The target is a bacterial protein containing a DUF1285 domain. Its binding site spans helix, strands and loops, with a largely hydrophobic patch among polar and charged side chains.

Target sequence: MTEEQQWSFPLSEGELLPCGIVIDREGDWYYQGSRMHRADIVSHLCQHLGRDESSGLYIIQMGKQRCYLEVEDTPLVITGVLHTAEREGDKPEQLLLAIKHLETRESLDPESLWIGEQNVLYCRVMEGGIPARFLRPAYYQLAEFIQEDKEQNRFYLSLGGKRFYIGINPG

The starting design, a helical minibinder of 63 residues: VEKKIRKFMEELIEELEEEARKMGNKKLFEKIEKLKRKMKKGEDLKSILFALIKLYLKVFKFN

Predicted structure:
């Protein structure tokens, strides 16, 4: 396949060209089939991840330039979960997410959790716009806060004295 | 934040210039110089960084 064929869009979307980047199920980035090894470059691109509303494609947008990504499952993955509890005041308990390629941790939105195929856990990050797959180590860390409601035959996240029931969201 | 972005851009430029020298690639030098001029003119740093990253990936895609 030529590079020109990879950048083609339907005519209604003619300005948006491919990045030539694939993100696999583990969150690893490949440029034209080769693993991207330079972590600082991946991090800089990852900070500019977004979603094009008209096409539904995931994109990198930096300034006036943008391109779309090929994503096998989710463009971001969760590599770890850190529990923080404030001793004082009105601040609620929170679970901080370590997101692959990003340095800043993000607080989990418990209502965004869902269970996909093969019991893989997902959430939404970056202001609720980007889905993220929990990798296995992060899944086990999160599972410490998951309990079963046997009366409803459902699982929930127990956080801050509240129950956040985890839905089955088709992928 | 701008200071960190400029430092990162300078690192990419140094690596690209060294590779261009090893290859004897005058066209690559010209592309690098064009981007350096855009930096001095005060054009959008994020767009220039994106262009530098694209150039870097194209040059080093097999490393």
């Amino acid at each position: 396949m030529t590079e020109e064929q990879q950048w083609s869009f339907p005519l209604s979307e003619g300005e948006l060209l491919p990045c030539g980047i694939v993100i696999d199920r583990e969150g690893d980035w490949y440029y034209q089939g080769s693993r991207m090894h330079r972590a600082d470059i991946v991090s800089h691109l990852c900070q500019h991840l977004g979603r094009d509303e008209s096409s539904g494609l995931y994109i990198i947008q930096m300034g006036k330039q943008r391109c779309y990504l090929e994503v096998e499952d989710t463009p971001l993955v969760i590599t770890g979960v850190l529990h923080t509890a404030e001793r004082e005041g009105d601040k609620p308990e929170q679970l901080l997410l370590a997101i692959k390629h990003l340095e800043t941790r993000e607080s989990l939105d418990p209502e965004s959790l869902w269970i996909g195929e093969q019991n893989v856990l997902y959430c939404r990050v970056m202001e609720g716009g980007i889905p993220a797959r929990f990798l296995r180590p992060a899944y086990y860390q999160l599972a410490e806060f998951i309990q079963e409601d046997k009366e409803q035959n459902r699982f929930y996240l127990s956080l801050g004295g509240k129950r956040f029931y985890i839905g089955i969201n088709p992928g | 934040v701008e200071k960190k972005i400029r430092k990162f851009m300078e690192e990419l430029i140094e690596e690209l210039e060294e590779e261009a020298r090893k290859m004897g690639n005058k066209k690559l030098f010209e592309k690098i110089e064009k981007l350096k001029r855009k930096m001095k003119k005060g054009e959008d740093l994020k767009s220039i960084l994106f262009a530098l990253i694209k150039l870097y990936l194209k040059v080093f895609k097999f490393n």

All structures and outcomes here come from computation, and no affinity has been measured.

At the start, the binder's third helix lays F50, I53 and L57 against the target, while its first helix contributes F8 and a salt bridge from E15 to target R38. Each design is compared with the parent sequence, the best one so far, and its mutations carry forward only if it comes out ahead.

What happens with L55N+N63Q?

Predicted binding is improved, and both mutations are kept. Binder position 55, in the third helix, has no lasting target contact in either form. The terminal glutamine gives up the asparagine's faint touch on target H37, and binder F50 loses target L45. These contacts do not explain the gain.

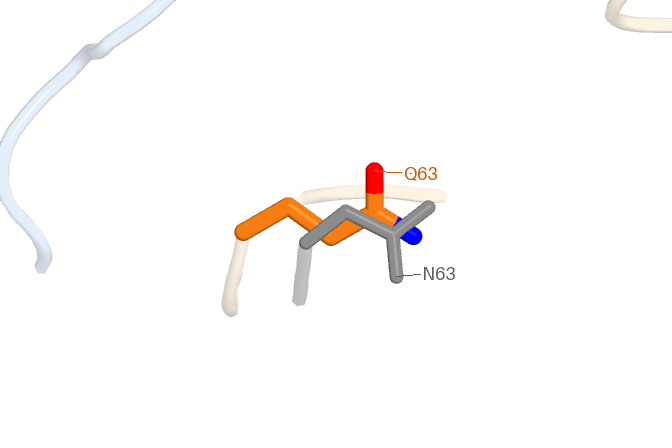
N63Q, with no target residue near enough to draw; close-ups show old side chains in gray, new ones in orange and target residues in blue. The close-ups each come from a single predicted structure, whose polar contacts are dashed; the discussion ignores those that don't recur across predictions.

How does A51M fare?

It comes out ahead in the prediction and joins the parent sequence. Alanine at this third-helix position makes no steady contact, whereas the longer methionine rests against target Q65. The extra buried surface probably accounts for the benefit.

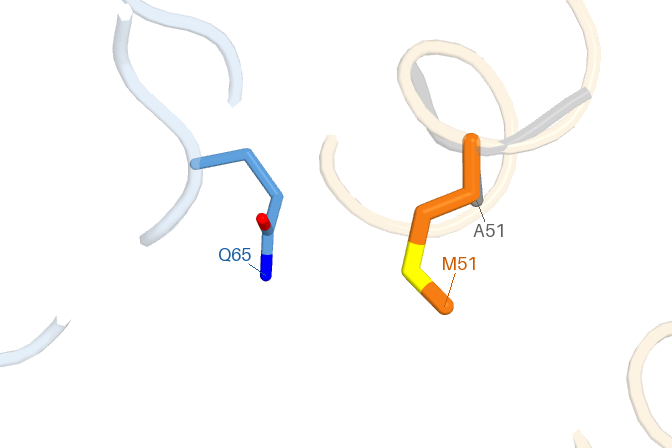
A51M beside target Q65.

What does M39F+F62G do?

This design is more likely to bind, by the model, and becomes the parent sequence. Binder position 39, in the second helix, stays off the interface. In the binder's tail, F62 leans on target S34, while its replacement forms a backbone-to-backbone hydrogen bond with target H37. Glycine's flexibility may permit that bond, though neither mutation is tested alone.

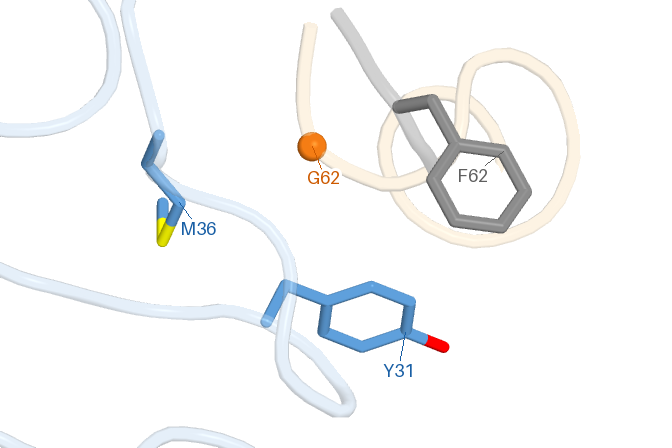
F62G with target Y31 and M36, the old binder superimposed on the new pose.

What is the effect of K27A?

Predicted binding is about unchanged, so the lysine stays. Neither side chain engages the target from this spot on the binder's second helix.

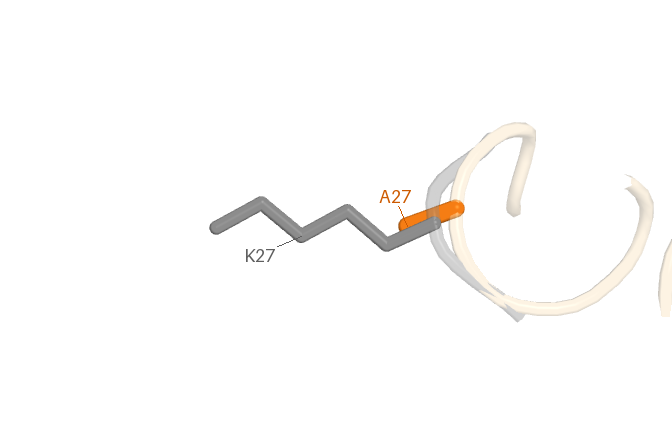
K27A, with no target residue close enough to show.

How does I5V+F50N compare?

It falls far behind in the prediction. Binder F50 lies across target I60, M62, Q65, R66 and C67, of which the small, polar asparagine keeps only M62. Binder position 5 loses a glancing contact with target H44.

Elsewhere, binder K46 and L49 leave target M62, binder S47 loses its hydrogen bond to the backbone of target K64, and binder L49 and I53 pick up target H44. Losing the aromatic ring is the likelier cause, but the valine may contribute.

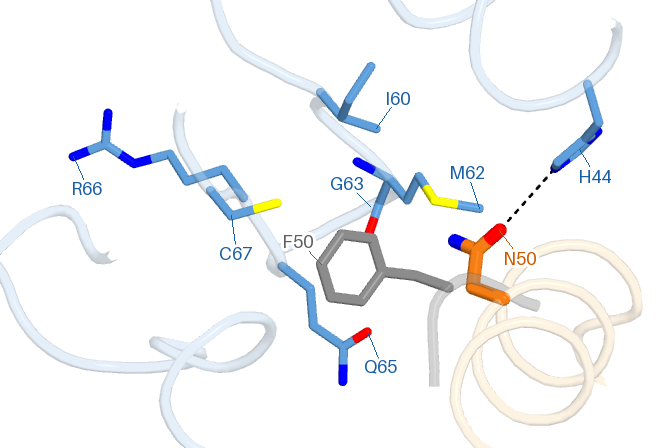
F50N among target H44, I60, M62, G63, Q65, R66 and C67.

What comes of M51R+K61M?

The prediction is roughly level with the parent sequence. Arginine only grazes target Q65, where binder M51 sits snugly. In the tail, methionine turns the lysine's light contact with target Y31 and S34 into closer packing and adds target M36. A loss and a gain may cancel.

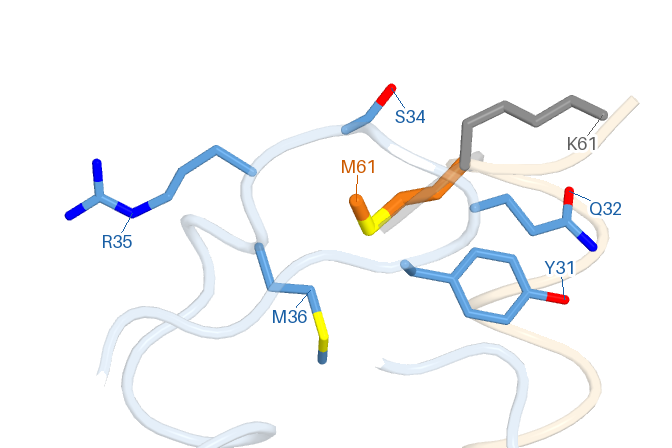
K61M with target Y31, Q32, S34, R35 and M36.

Where does K27A+K46E land?

It is about as likely to bind as the parent sequence, by the model. Binder position 27 remains out of contact. In the third helix, K46 lies against target H48 and M62; glutamate keeps M62 and trades H48 for a hydrogen bond to the backbone of target G63.

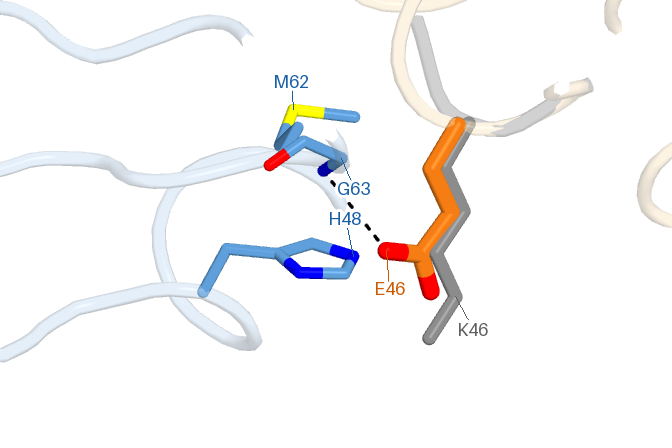
K46E beside target H48, M62 and G63.

And K7R+K46E?

Predicted binding is again essentially unchanged. Binder position 7, in the first helix, holds no target contact as lysine or arginine, and E46 makes the same trade as before.

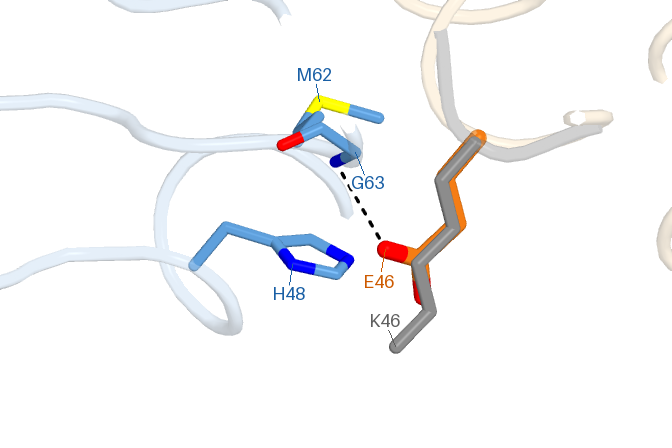
Target H48, M62 and G63 around K46E.

What follows from F8H+M51N?

Predicted binding is greatly reduced. Binder F8 covers target D40, I41 and H44; histidine gains a hydrogen bond to H44 but loses the hydrophobic I41. Asparagine at binder position 51 only brushes target Q65. Binder S47 also loses its bond to target K64, while binder L49 gains target H44. Both mutations weaken packing, so either could be responsible.

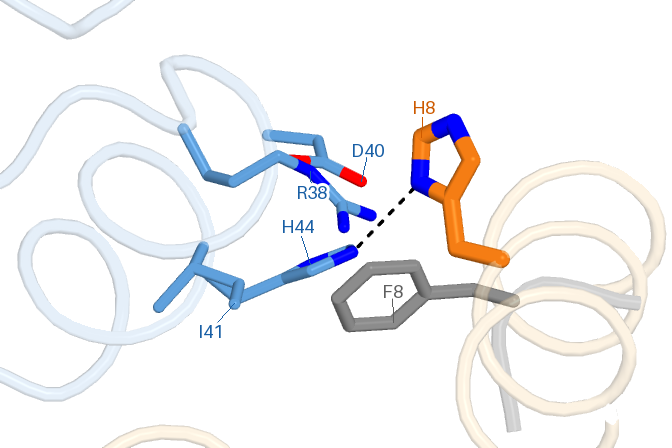
F8H with target R38, D40, I41 and H44.

How does the model treat F50D+G62M?

The design comes out far behind, and the model cannot place it reliably. Aspartate puts a charge where the phenyl ring meets target I60, M62 and C67, and methionine replaces the glycine bonded to target H37. Burying a charge is probably costly, although the two effects cannot be separated.

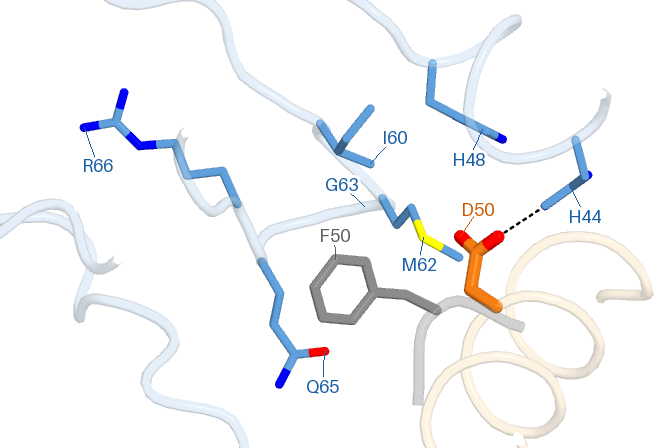
F50D with target H44, H48, I60, M62, G63, Q65 and R66.

What about L57K?

It is much less likely to bind, by the model. Binder L57 nestles against target Y31 and M36, and with lysine no dependable pose emerges. The likely reason is that an aromatic ring and a methionine suit leucine but offer little to repay stripping water from a charged amine.

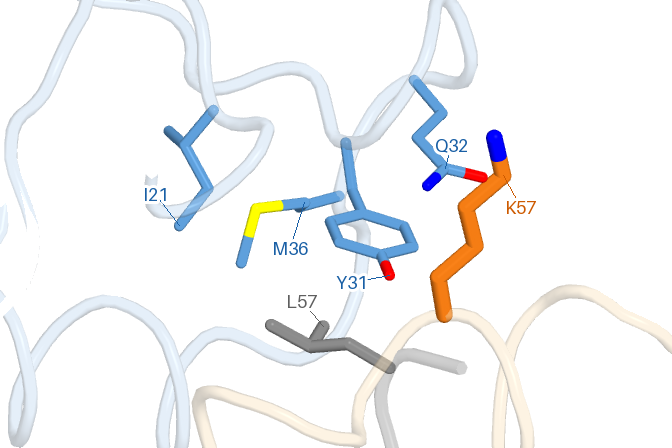
L57K overlaid on the earlier design's pose, with target I21, Y31, Q32 and M36.

What does M51Q+L57F bring?

It brings a large reduction in predicted binding. Glutamine replaces methionine's packing against target Q65 with a hydrogen bond. Phenylalanine keeps the leucine's partners, target Y31 and M36, and also reaches target I41 and L45. The contacts alone do not explain the drop: the larger ring may crowd the site, or the methionine may be missed.

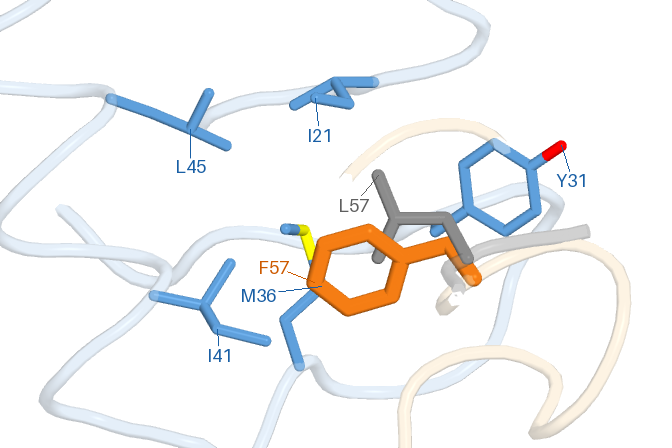
L57F among target I21, Y31, M36, I41 and L45.

How does F8Y+K31L turn out?

It comes out behind in the prediction. Tyrosine hydrogen-bonds to target D40 and stays against H44 but, like histidine, loses target I41. Binder F50 also slips off target R66, while position 31 in the second helix contacts nothing on the target either way. This suggests that a polar bond at binder position 8 is a poor substitute for hydrophobic contact, though K31L may play a part.

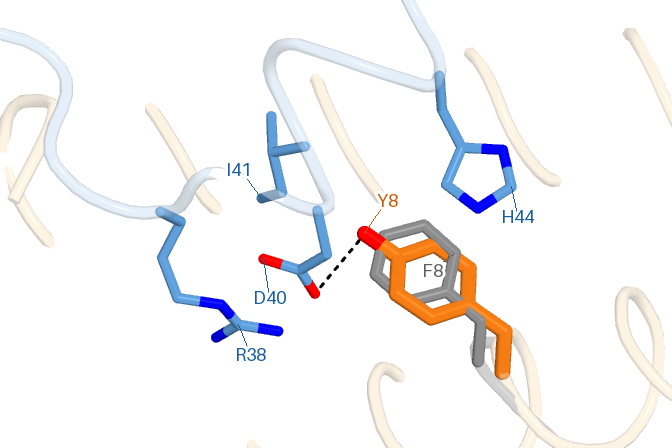
F8Y beside target R38, D40, I41 and H44.

What results from K46E+K54I?

Predicted binding stays about the same. Binder E46 bonds to the backbone of target G63, this time retaining both H48 and M62. Binder K54 lies along target W7, which the shorter isoleucine hardly reaches, and binder F50 loses target R66. These shifts seem minor or offsetting.

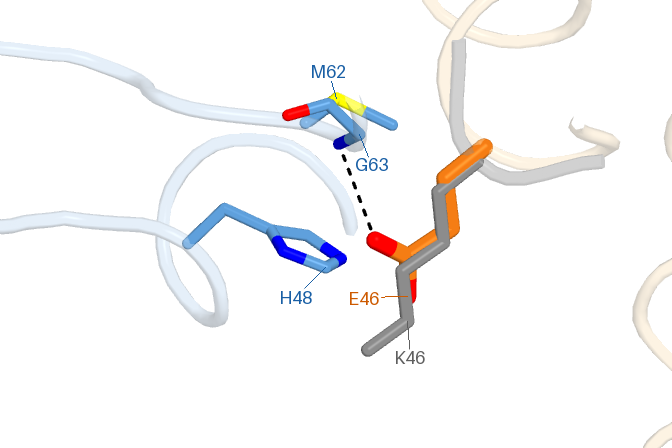
K46E shown with target H48, M62 and G63.

Where does F8D+L57F stand?

It is far less likely to bind, by the model, and has no trustworthy pose. Aspartate removes the ring covering target I41 and would put a negative charge near target D40. Phenylalanine again replaces the leucine facing target Y31 and M36, so repulsion, lost packing and crowding are all possible causes.

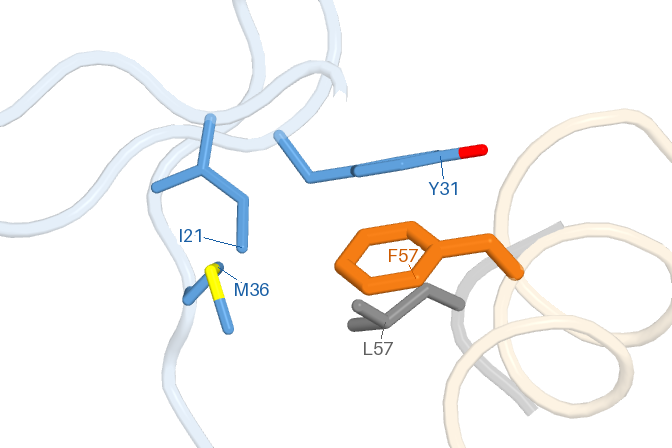
L57F placed on the earlier design's pose, with target I21, Y31 and M36.

What does K46E do alone?

It leaves predicted binding about unchanged. Glutamate holds target M62, releases H48 and bonds to the G63 backbone. With no other mutation present, this looks like an even exchange, despite the reversed charge.

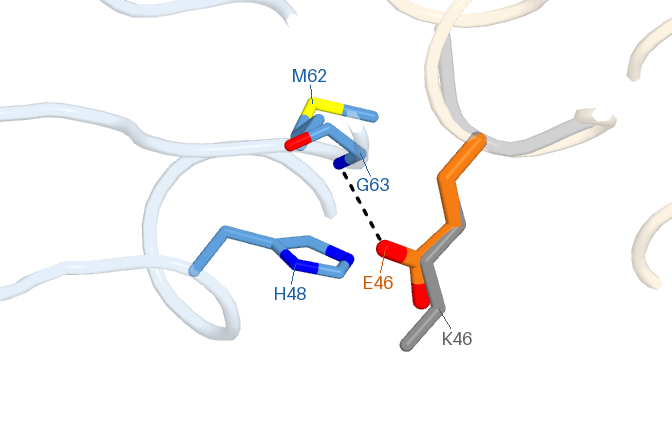
The K46E mutation next to target H48, M62 and G63.

How does I53H perform?

Predicted binding is sharply reduced. Binder I53, in the third helix, presses against target L45, and the histidine design cannot be positioned with confidence. A flat, polar ring is probably a poor match for this hydrophobic spot.

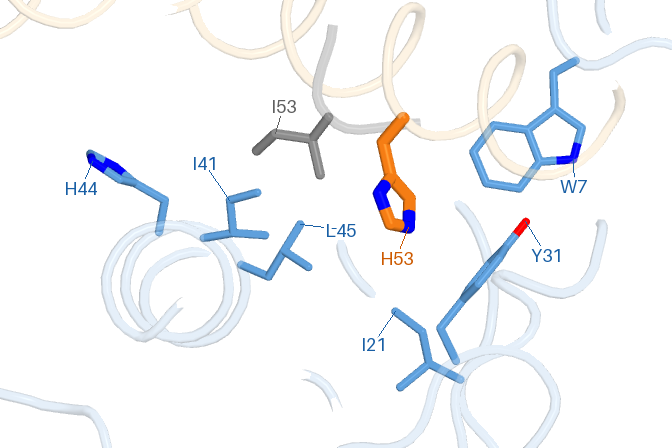
I53H superimposed on the earlier design's pose, with target W7, I21, Y31, I41, H44 and L45.

What is the outcome of L12G+L49M?

The pair trails the parent sequence in the prediction. Glycine removes binder L12's light contact with target R38 and I41, while methionine at binder position 49 keeps target M62 and adds H44. Glycine may loosen the first helix, but neither mutation is isolated.

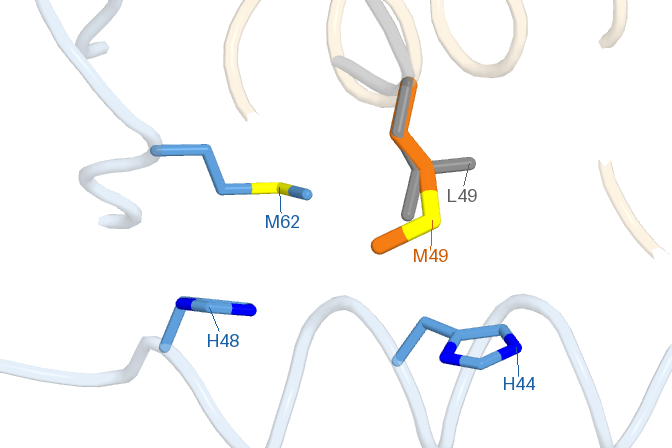
L49M with target H44, H48 and M62.

The best design overall carries M39F+A51M+L55N+F62G+N63Q. It comes out far ahead of the start in the prediction, with a confidently modelled interface.

Final sequence: VEKKIRKFMEELIEELEEEARKMGNKKLFEKIEKLKRKFKKGEDLKSILFMLIKNYLKVFKGQ

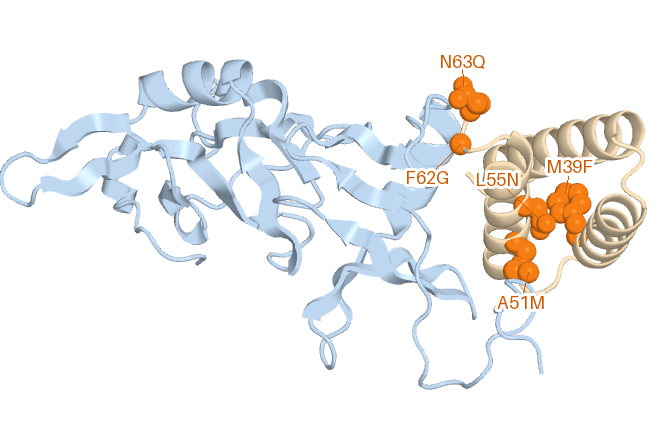
The final complex, with the target pale blue, the binder pale orange and side chains that differ from the start as orange spheres.

What, then, does this target want from a binder?

The predictions favor a hydrophobic face: binder F50 across target I60, M62 and C67, I53 against target L45, L57 against target Y31 and M36, and F8 over target I41 and H44. They also favor methionine at binder position 51 to reach target Q65 and, less certainly, glycine at 62 for a backbone bond to target H37. Around this core, the best design retains polar links from binder E15 and Y56 to target R38, and from binder S47 to the backbone of target K64. Binder position 46 accepts either lysine or glutamate.

The predictions argue against polar or charged side chains at binder positions 53 and 57. On the evidence of paired mutations, they also discourage them at 8 and 50, along with phenylalanine at 57 and glycine at 12.